Interviewer: How does the starting design sit on its target, a DUF5753 domain-containing protein from Saccharothrix?

The target sequence is: MRLHGPAPDTLVALALHERMARTITGYEPFTVPSLAQTEDYARALTGDSAIAAARIARQEALHTLNRPDTVLYVLEAAVRGVVGGPAVMRDQMLRLAMMCETTRVTPRLVPMDAPFDDAVVRNGALLTFTEPIKPLAYAETDTATVFHEAPQIVAHYETKMRRLDALALPPAQSRAIFTHWADVYDRLV

The starting 67-residue minibinder is: MKLTKKEREKRLKAARREMIDALKGLLKGDPNDPEKRFKRERLDKFARLHFGKPLEEVTEEEKEKFL

Predicted complex (target, then binder):
Amino acid sequence: MRLHGPAPDTLVALALHERMARTITGYEPFTVPSLAQTEDYARALTGDSAIAAARIARQEALHTLNRPDTVLYVLEAAVRGVVGGPAVMRDQMLRLAMMCETTRVTPRLVPMDAPFDDAVVRNGALLTFTEPIKPLAYAETDTATVFHEAPQIVAHYETKMRRLDALALPPAQSRAIFTHWADVYDRLV
Amino acid sequence: MKLTKKEREKRLKAARREMIDALKGLLKGDPNDPEKRFKRERLDKFARLHFGKPLEEVTEEEKEKFL
């Protein structure tokens, strides 16, 4: 059964690739990316404390001595879509704002007035590694995580991430938006 | 429902244990499953680069440190 999380072998493969990566670039259009989620947000989104704990455990890769340089694109729709109620959303927005300043994981906001195309409407992640390890791309469906290492497919994801980079706000401006929405949600608590 | 700090730490430890167990299962898994084979082959390259030996020869202690 795969309703709310990857199968165990997929989970460990993701975790190990993230620990070995030189760079990680990820994008989710309608939720905060898994690598930036608070436990409360992940639990509210999935309905499962064990799945949420697994997402938090994966984030340890981001705190190692050889941690990857990581950019996570966050569509404004994910900022506005309420998961778990305003207190959960407030804390999630505060986490994103803090990451912009204090970690090698950089959330970047893609505003809703950006010109949308296929890069913006579909999820995806791209990981690079030290030679001779080939890059890895992946995307998630409701029931599976699909991994790609074929050069033509990796190139597609490189183009996707370059497009998102062009559309996204710089980190300081992204932080300001996350901070603004943390304040909006705090007033609703 | 909110978890206490102690409950969160316990669940995180359990999640890491499950990842280690999944890695062992991947080594023993069906060689004809193309998705598991893809994962095993990539992780084997990591083991050879990082530990200088095949994934199946990496010790339990080394797996725990790596994860």

Designer: It mainly lays two helices against the target helix that runs from Pro8 to Met20. In the binder's first helix, Met19, Ala22 and Leu23 cover nonpolar side chains, while Arg16 pairs with target Glu60. The second contributes Phe38, Lys39, Arg42, Leu43 and Phe46, and the binder's tail rests by target Leu16 and Arg19. Every structure, gain, loss and tie here is a computational estimate, not a measurement.

Interviewer: What happens to predicted affinity when L3F is introduced into the binder?

Designer: It holds about steady. Binder Leu3, in the opening loop, only grazes target Glu39 and Arg43. Phenylalanine rests against that arginine, and binder Arg11 trades a hydrogen bond to target Ser49 for a salt bridge to Glu39, while nearing the like-charged Arg43. These shifts may cancel. The starting design stays.

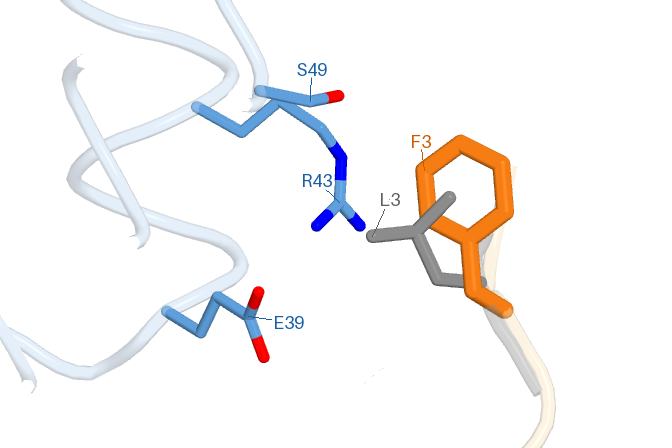
L3F beside target Glu39, Arg43 and Ser49, with the old side chain gray, the new one orange and target residues blue. Here and below, any dashes link polar atoms that lie close in one sampled model; the description keeps to bonds found in a majority of the models.

Interviewer: Relative to the start, is L3V+R11Y+R42E predicted to bind more tightly or more loosely?

Designer: Far more loosely, with no reliable placement. Binder Arg42 normally forms a salt bridge with target Glu149, which glutamate would probably repel. But Arg11, the partner of target Ser49, changes too, as does Leu3, so the cause isn't isolated.

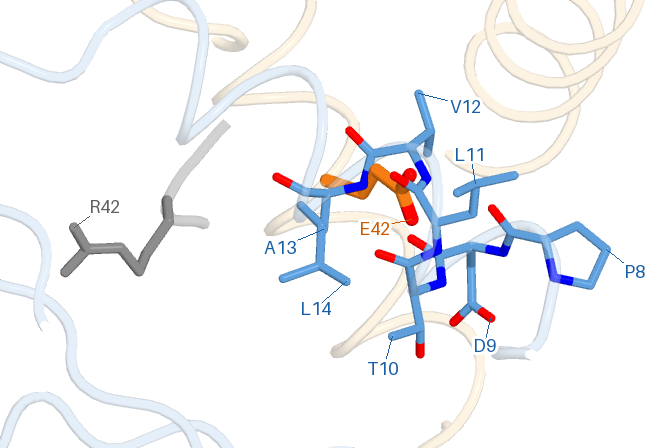
R42E laid onto the earlier design's pose, with target Pro8 through Leu14.

Interviewer: True or false: K36Q+K39R+F46L is expected to outperform the starting design.

Designer: False, it is expected to do much worse, and no clear binding arrangement emerges. Both binder lysines originally pair with target Asp9, while Phe46 fills a patch formed by target His17, Met20, Phe129 and Ile133. Any of the three changes could contribute.

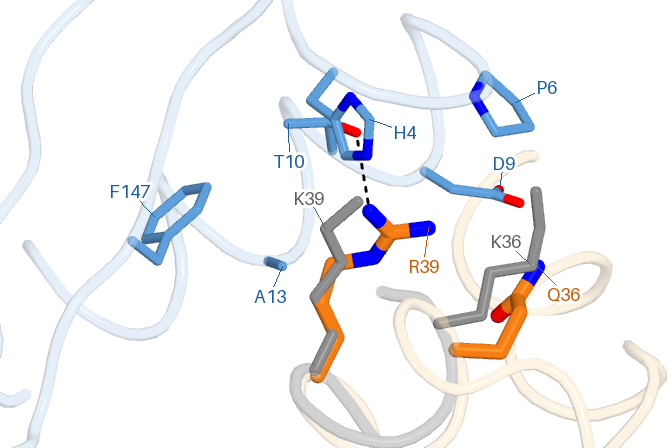
K39R and K36Q near target Asp9, Thr10, Ala13 and Phe147.

Interviewer: What does R16K do to affinity?

Designer: Predicted affinity rises. Arg16, in the binder's first helix, pairs with target Glu60 but also lies near the positive target Arg19. Lysine keeps the salt bridge without that close approach, which plausibly eases repulsion. Binder Leu43 and Phe46 also gain contacts with target Ala13 and Leu16, respectively. R16K is carried forward in the best design so far.

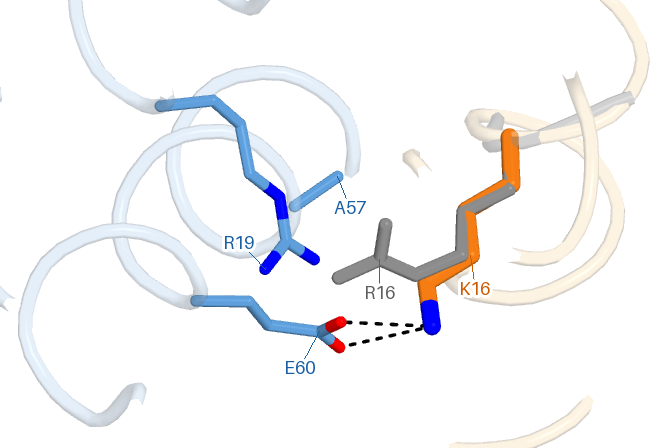
R16K with target Arg19, Ala57 and Glu60.

Interviewer: Against that design, is F38H tighter or looser?

Designer: Much looser, by prediction. Phe38, in the binder's second helix, lies against target Leu136, Phe147 and Glu149. With histidine, the binder's position becomes uncertain. A smaller, more polar ring probably suits this largely hydrophobic patch poorly.

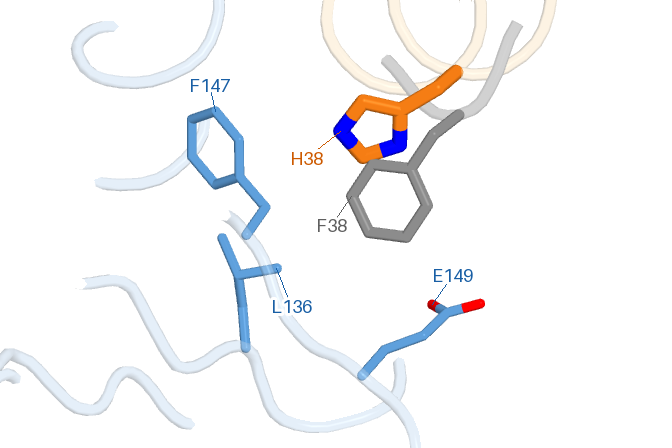
F38H laid onto the earlier pose, beside target Leu136, Phe147 and Glu149.

Interviewer: True or false: A22P would beat the best design so far.

Designer: False, its computed binding is far weaker. Binder Ala22 nestles against target Pro8 and Val12. Proline keeps only the first contact, and other losses include binder Met19's contact with target Leu11. Proline cannot donate a backbone hydrogen bond, so it may distort the first helix.

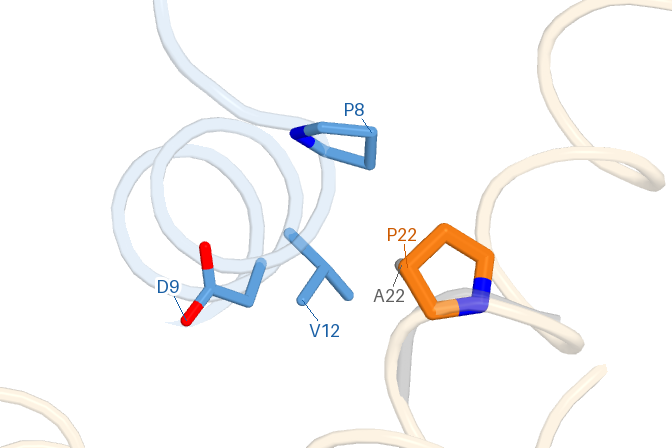
A22P near target Pro8, Asp9 and Val12.

Interviewer: How does affinity respond to R8T+R42Y+F66N?

Designer: It is predicted to fall sharply, leaving no dependable pose. Binder Arg8 had paired with target Glu39 and Asp40, and Arg42 with target Glu149, while Phe66 covered target Leu16, Arg19 and Met20. Two charges and a hydrophobic ring are replaced together, so their effects can't be separated.

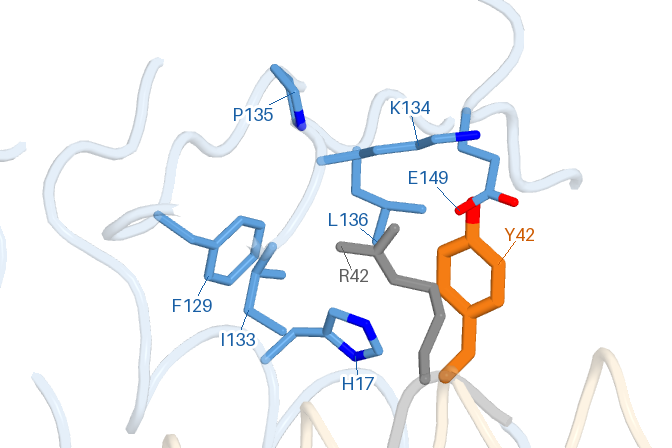
R42Y laid onto the earlier pose, among target His17, Lys134, Leu136 and Glu149.

Interviewer: Does K39E make a tighter or a looser binder than the best design so far?

Designer: A far looser one in the prediction, with no settled position. Binder Lys39 lies along target Ala13 and Phe147, hydrogen-bonds to Thr10 and forms a salt bridge with Asp9. Glutamate is shorter and would put negative charge beside that aspartate, a likely reason for the loss.

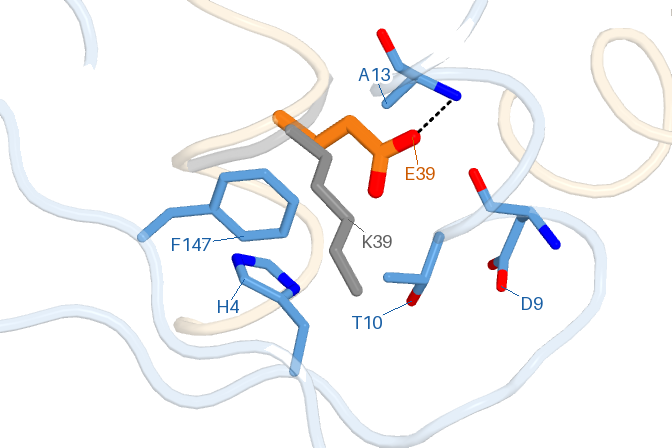
K39E with target Asp9, Thr10, Ala13 and Phe147.

Interviewer: True or false: M19F+L26Y+K39Q would outperform the best design so far.

Designer: False, it is predicted to underperform badly, and it sits differently. Binder Met19 had covered target Leu11, Val12 and Ala15. Now neither Phe19 nor Gln39 holds a consistent contact, and binder position 26 brushes target Glu101 instead of Asp9. Added bulk, lost charge or both may be responsible.

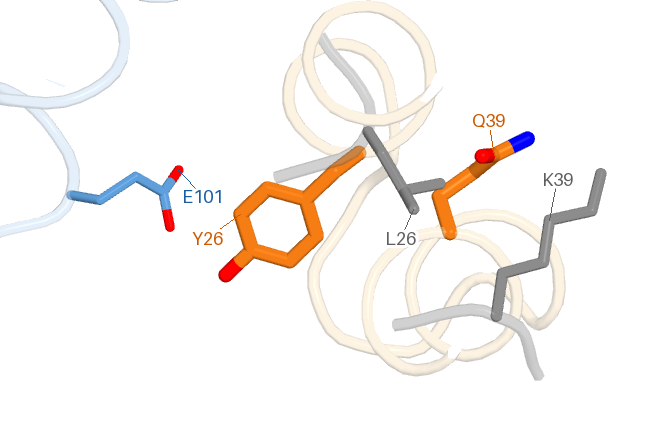
K39Q and L26Y with target Glu101, the old binder laid onto the new pose.

Interviewer: What happens to affinity with K2Y+K16R+F46Y?

Designer: Modelled affinity drops steeply, and the binder can't be placed with confidence. Binder Lys2 only skims the target, position 16 reverts to the less favored arginine, and Tyr46 adds a hydroxyl to a ring that sat by target Met20 and Phe129. That polar group might fit poorly, but it isn't tested alone.

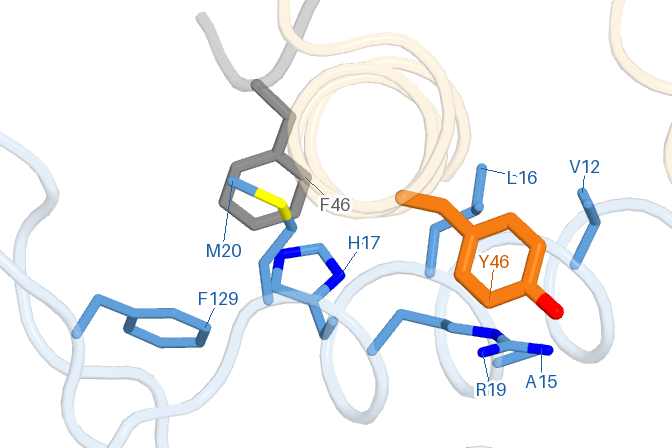
F46Y laid onto the earlier pose, near target Leu16, His17, Met20 and Phe129.

Interviewer: Is F46Q tighter or looser than the best design so far?

Designer: Looser, as computed. Glutamine still reaches target Met20, Phe129 and Ile133, but gives up the ring's contacts with Leu16 and His17. A polar amide seems a poorer match for this mostly nonpolar surface.

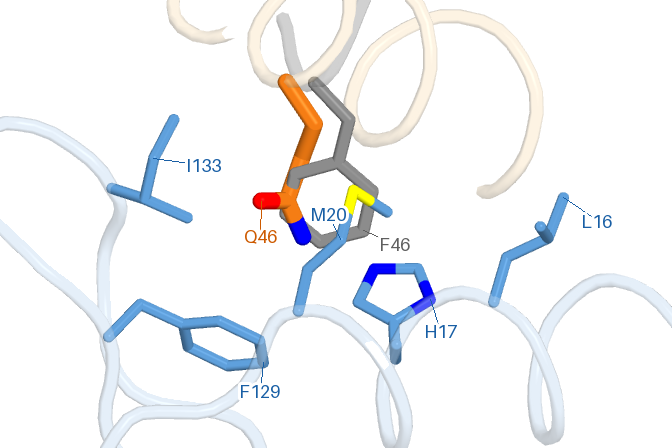
F46Q among target Leu16, His17, Met20, Phe129 and Ile133.

Interviewer: True or false: L3V+L12Y+L26Q would bind better than the best design so far.

Designer: False, it is expected to bind much worse, without a convincing pose. Binder Leu3 had rested on target Arg43 and Leu12 on target Ile56 and Ala57, while Leu26 hardly reached target Asp9. Tyrosine may crowd its site, though losing either other leucine could matter too.

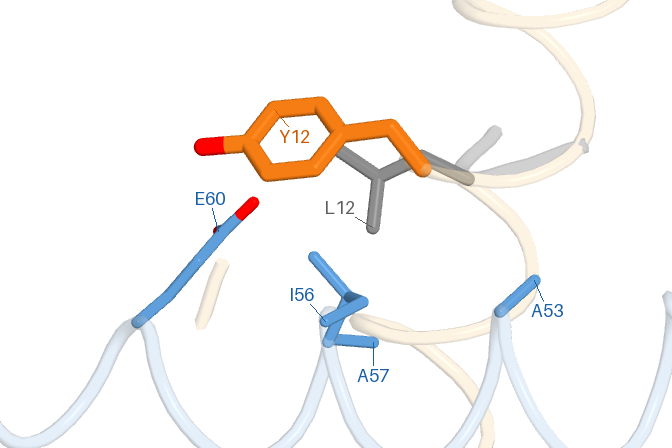
L12Y laid onto the earlier pose, beside target Ala53, Ile56, Ala57 and Glu60.

Interviewer: Where does affinity go with L26W+L49P+L67F?

Designer: Far down, the prediction says, with no trustworthy placement. Binder Leu49 had touched target Pro132 and Ile133, and the terminal Leu67 target Leu16 and Arg19. Proline could disrupt the second helix, and the two larger aromatic side chains may not fit. This design can't distinguish those explanations.

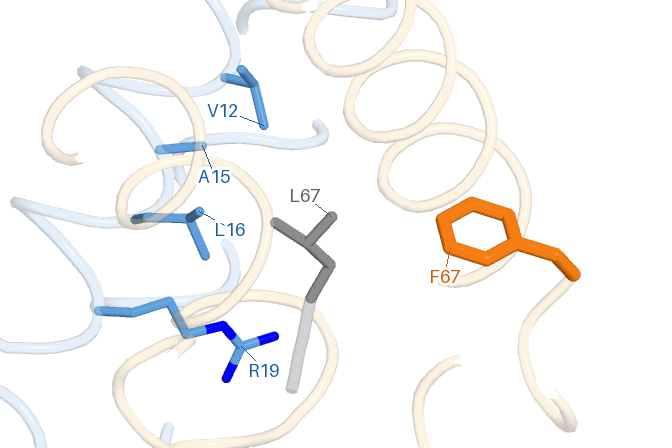
L67F laid onto the earlier pose, near target Val12, Ala15, Leu16 and Arg19.

Interviewer: Compared with the best design so far, is R42D tighter or looser?

Designer: Its predicted binding is far looser, and its pose is unresolved. Binder Arg42 hydrogen-bonds to target His17 and the backbone of Lys134, lies against Leu136 and pairs with Glu149. Aspartate is probably too short to span that network, and its charge would repel Glu149.

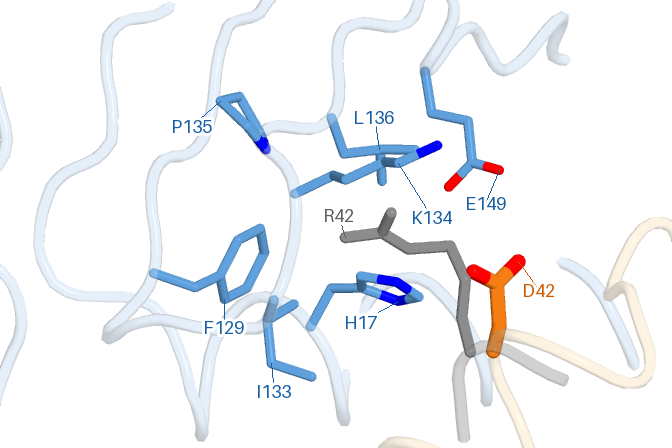
R42D laid onto the earlier pose, with target His17, Lys134, Leu136 and Glu149.

Interviewer: True or false: R11G+F46L+V58L would outperform the best design so far.

Designer: True, it is predicted to bind more tightly. Binder Leu46 keeps contact with target His17, Met20, Phe129 and Ile133, though not Leu16. Binder Gly11 loses arginine's hydrogen bond to target Ser49 and just grazes Ala53. Position 58, in a binder loop, has no consistent target contact before or after. The contacts don't explain the gain, and no single change can take credit. All three are carried forward with R16K. F46L also appeared beside K36Q+K39R, so that loss now points more toward the lysine changes.

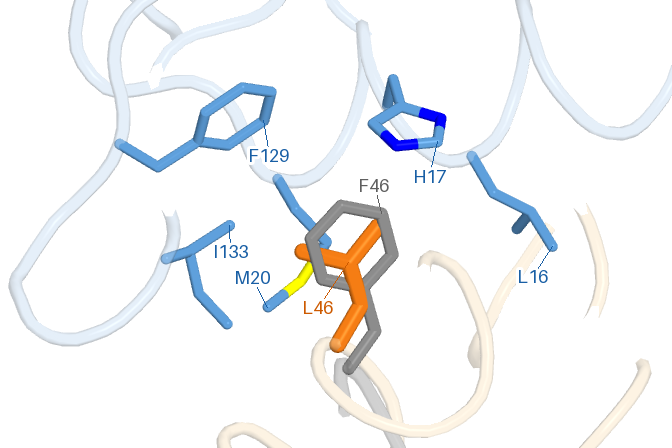
F46L with target Leu16, His17, Met20, Phe129 and Ile133.

Interviewer: What happens to affinity when L46H goes into this new design?

Designer: Computed affinity falls. Histidine touches the same target residues as leucine, but binder Met19, Lys39 and Leu43 lose packing against target Val12, Thr10 and Ala13, respectively. Taken with glutamine, this suggests that reaching the patch isn't enough, and that a nonpolar side chain suits it better.

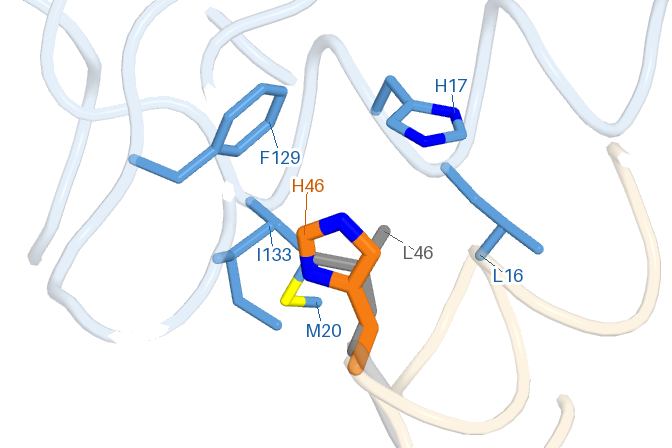
L46H beside target Leu16, His17, Met20, Phe129 and Ile133.

Interviewer: Is the K16E design tighter or looser than the best design so far?

Designer: It is modelled as much looser. Binder Lys16's salt bridge to target Glu60 disappears, and glutamate finds no lasting contact in its place. Repulsion between the two acids is a reasonable inference, since both lysine and arginine make the pair.

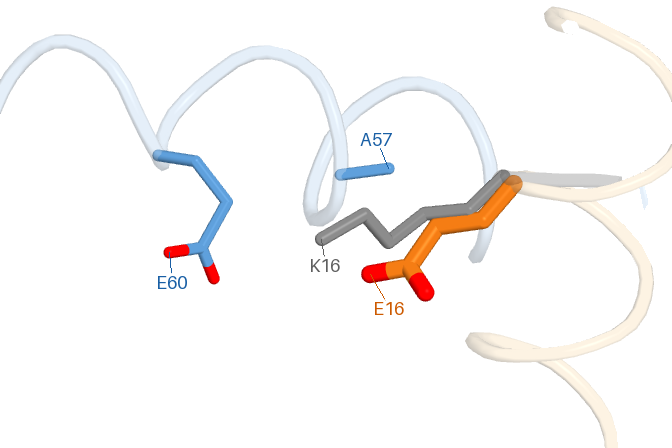
K16E near target Ala57 and Glu60.

Interviewer: True or false: I20L+E41R+L43I would beat the best design so far.

Designer: False, the two roughly tie in predicted binding. Binder position 20 stays off the interface, Ile43 touches target Ala13 and Leu16 as leucine did, and Arg41 gains a salt bridge to target Glu149 where glutamate had no stable partner. Added contacts bring no clear net benefit here, and these changes aren't kept.

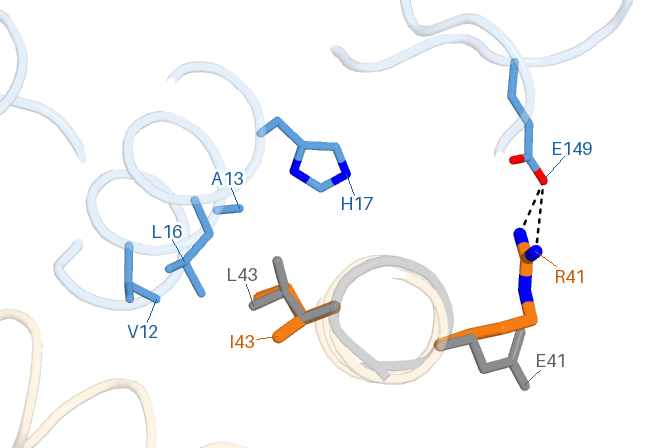
L43I and E41R with target Ala13, Leu16, His17 and Glu149.

Interviewer: Which design comes out best overall?

Designer: The one carrying R11G+R16K+F46L+V58L, which has a confidently modelled interface and is predicted to bind better than the start.

Its sequence is: MKLTKKEREKGLKAAKREMIDALKGLLKGDPNDPEKRFKRERLDKLARLHFGKPLEELTEEEKEKFL

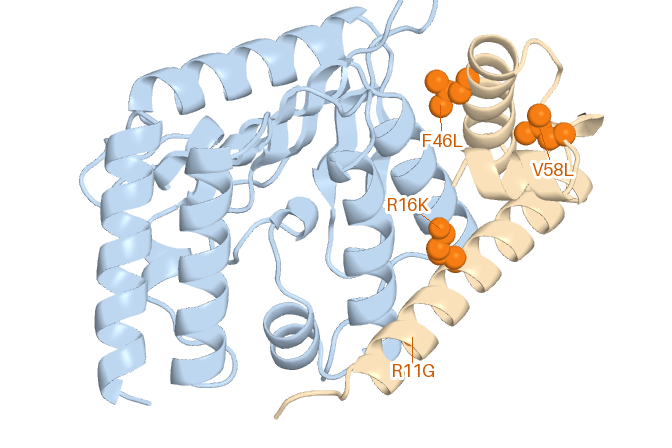
The whole final complex, with the target pale blue, the binder pale orange and side chains that differ from the start as orange spheres.

Interviewer: So what does this target want from a binder?

Designer: The predictions favor hydrophobic packing accompanied by well-placed positive charges. Binder Lys16 meets target Glu60, Lys39 meets target Asp9, and Arg42 links target Glu149, His17 and the Lys134 backbone. At binder position 16, lysine is preferred to arginine.

For packing, they favor binder Phe38 against target Leu136 and Phe147, a small helix-friendly alanine at binder position 22, and leucine or phenylalanine at 46, facing target Met20, Phe129 and Ile133. Binder Leu12, Met19, Leu23, Leu43, Phe66 and Leu67 extend the nonpolar face, although none is tested alone.

They argue against acidic side chains at binder positions 16, 39 and 42, histidine at 38, glutamine or histidine at 46, and proline at 22.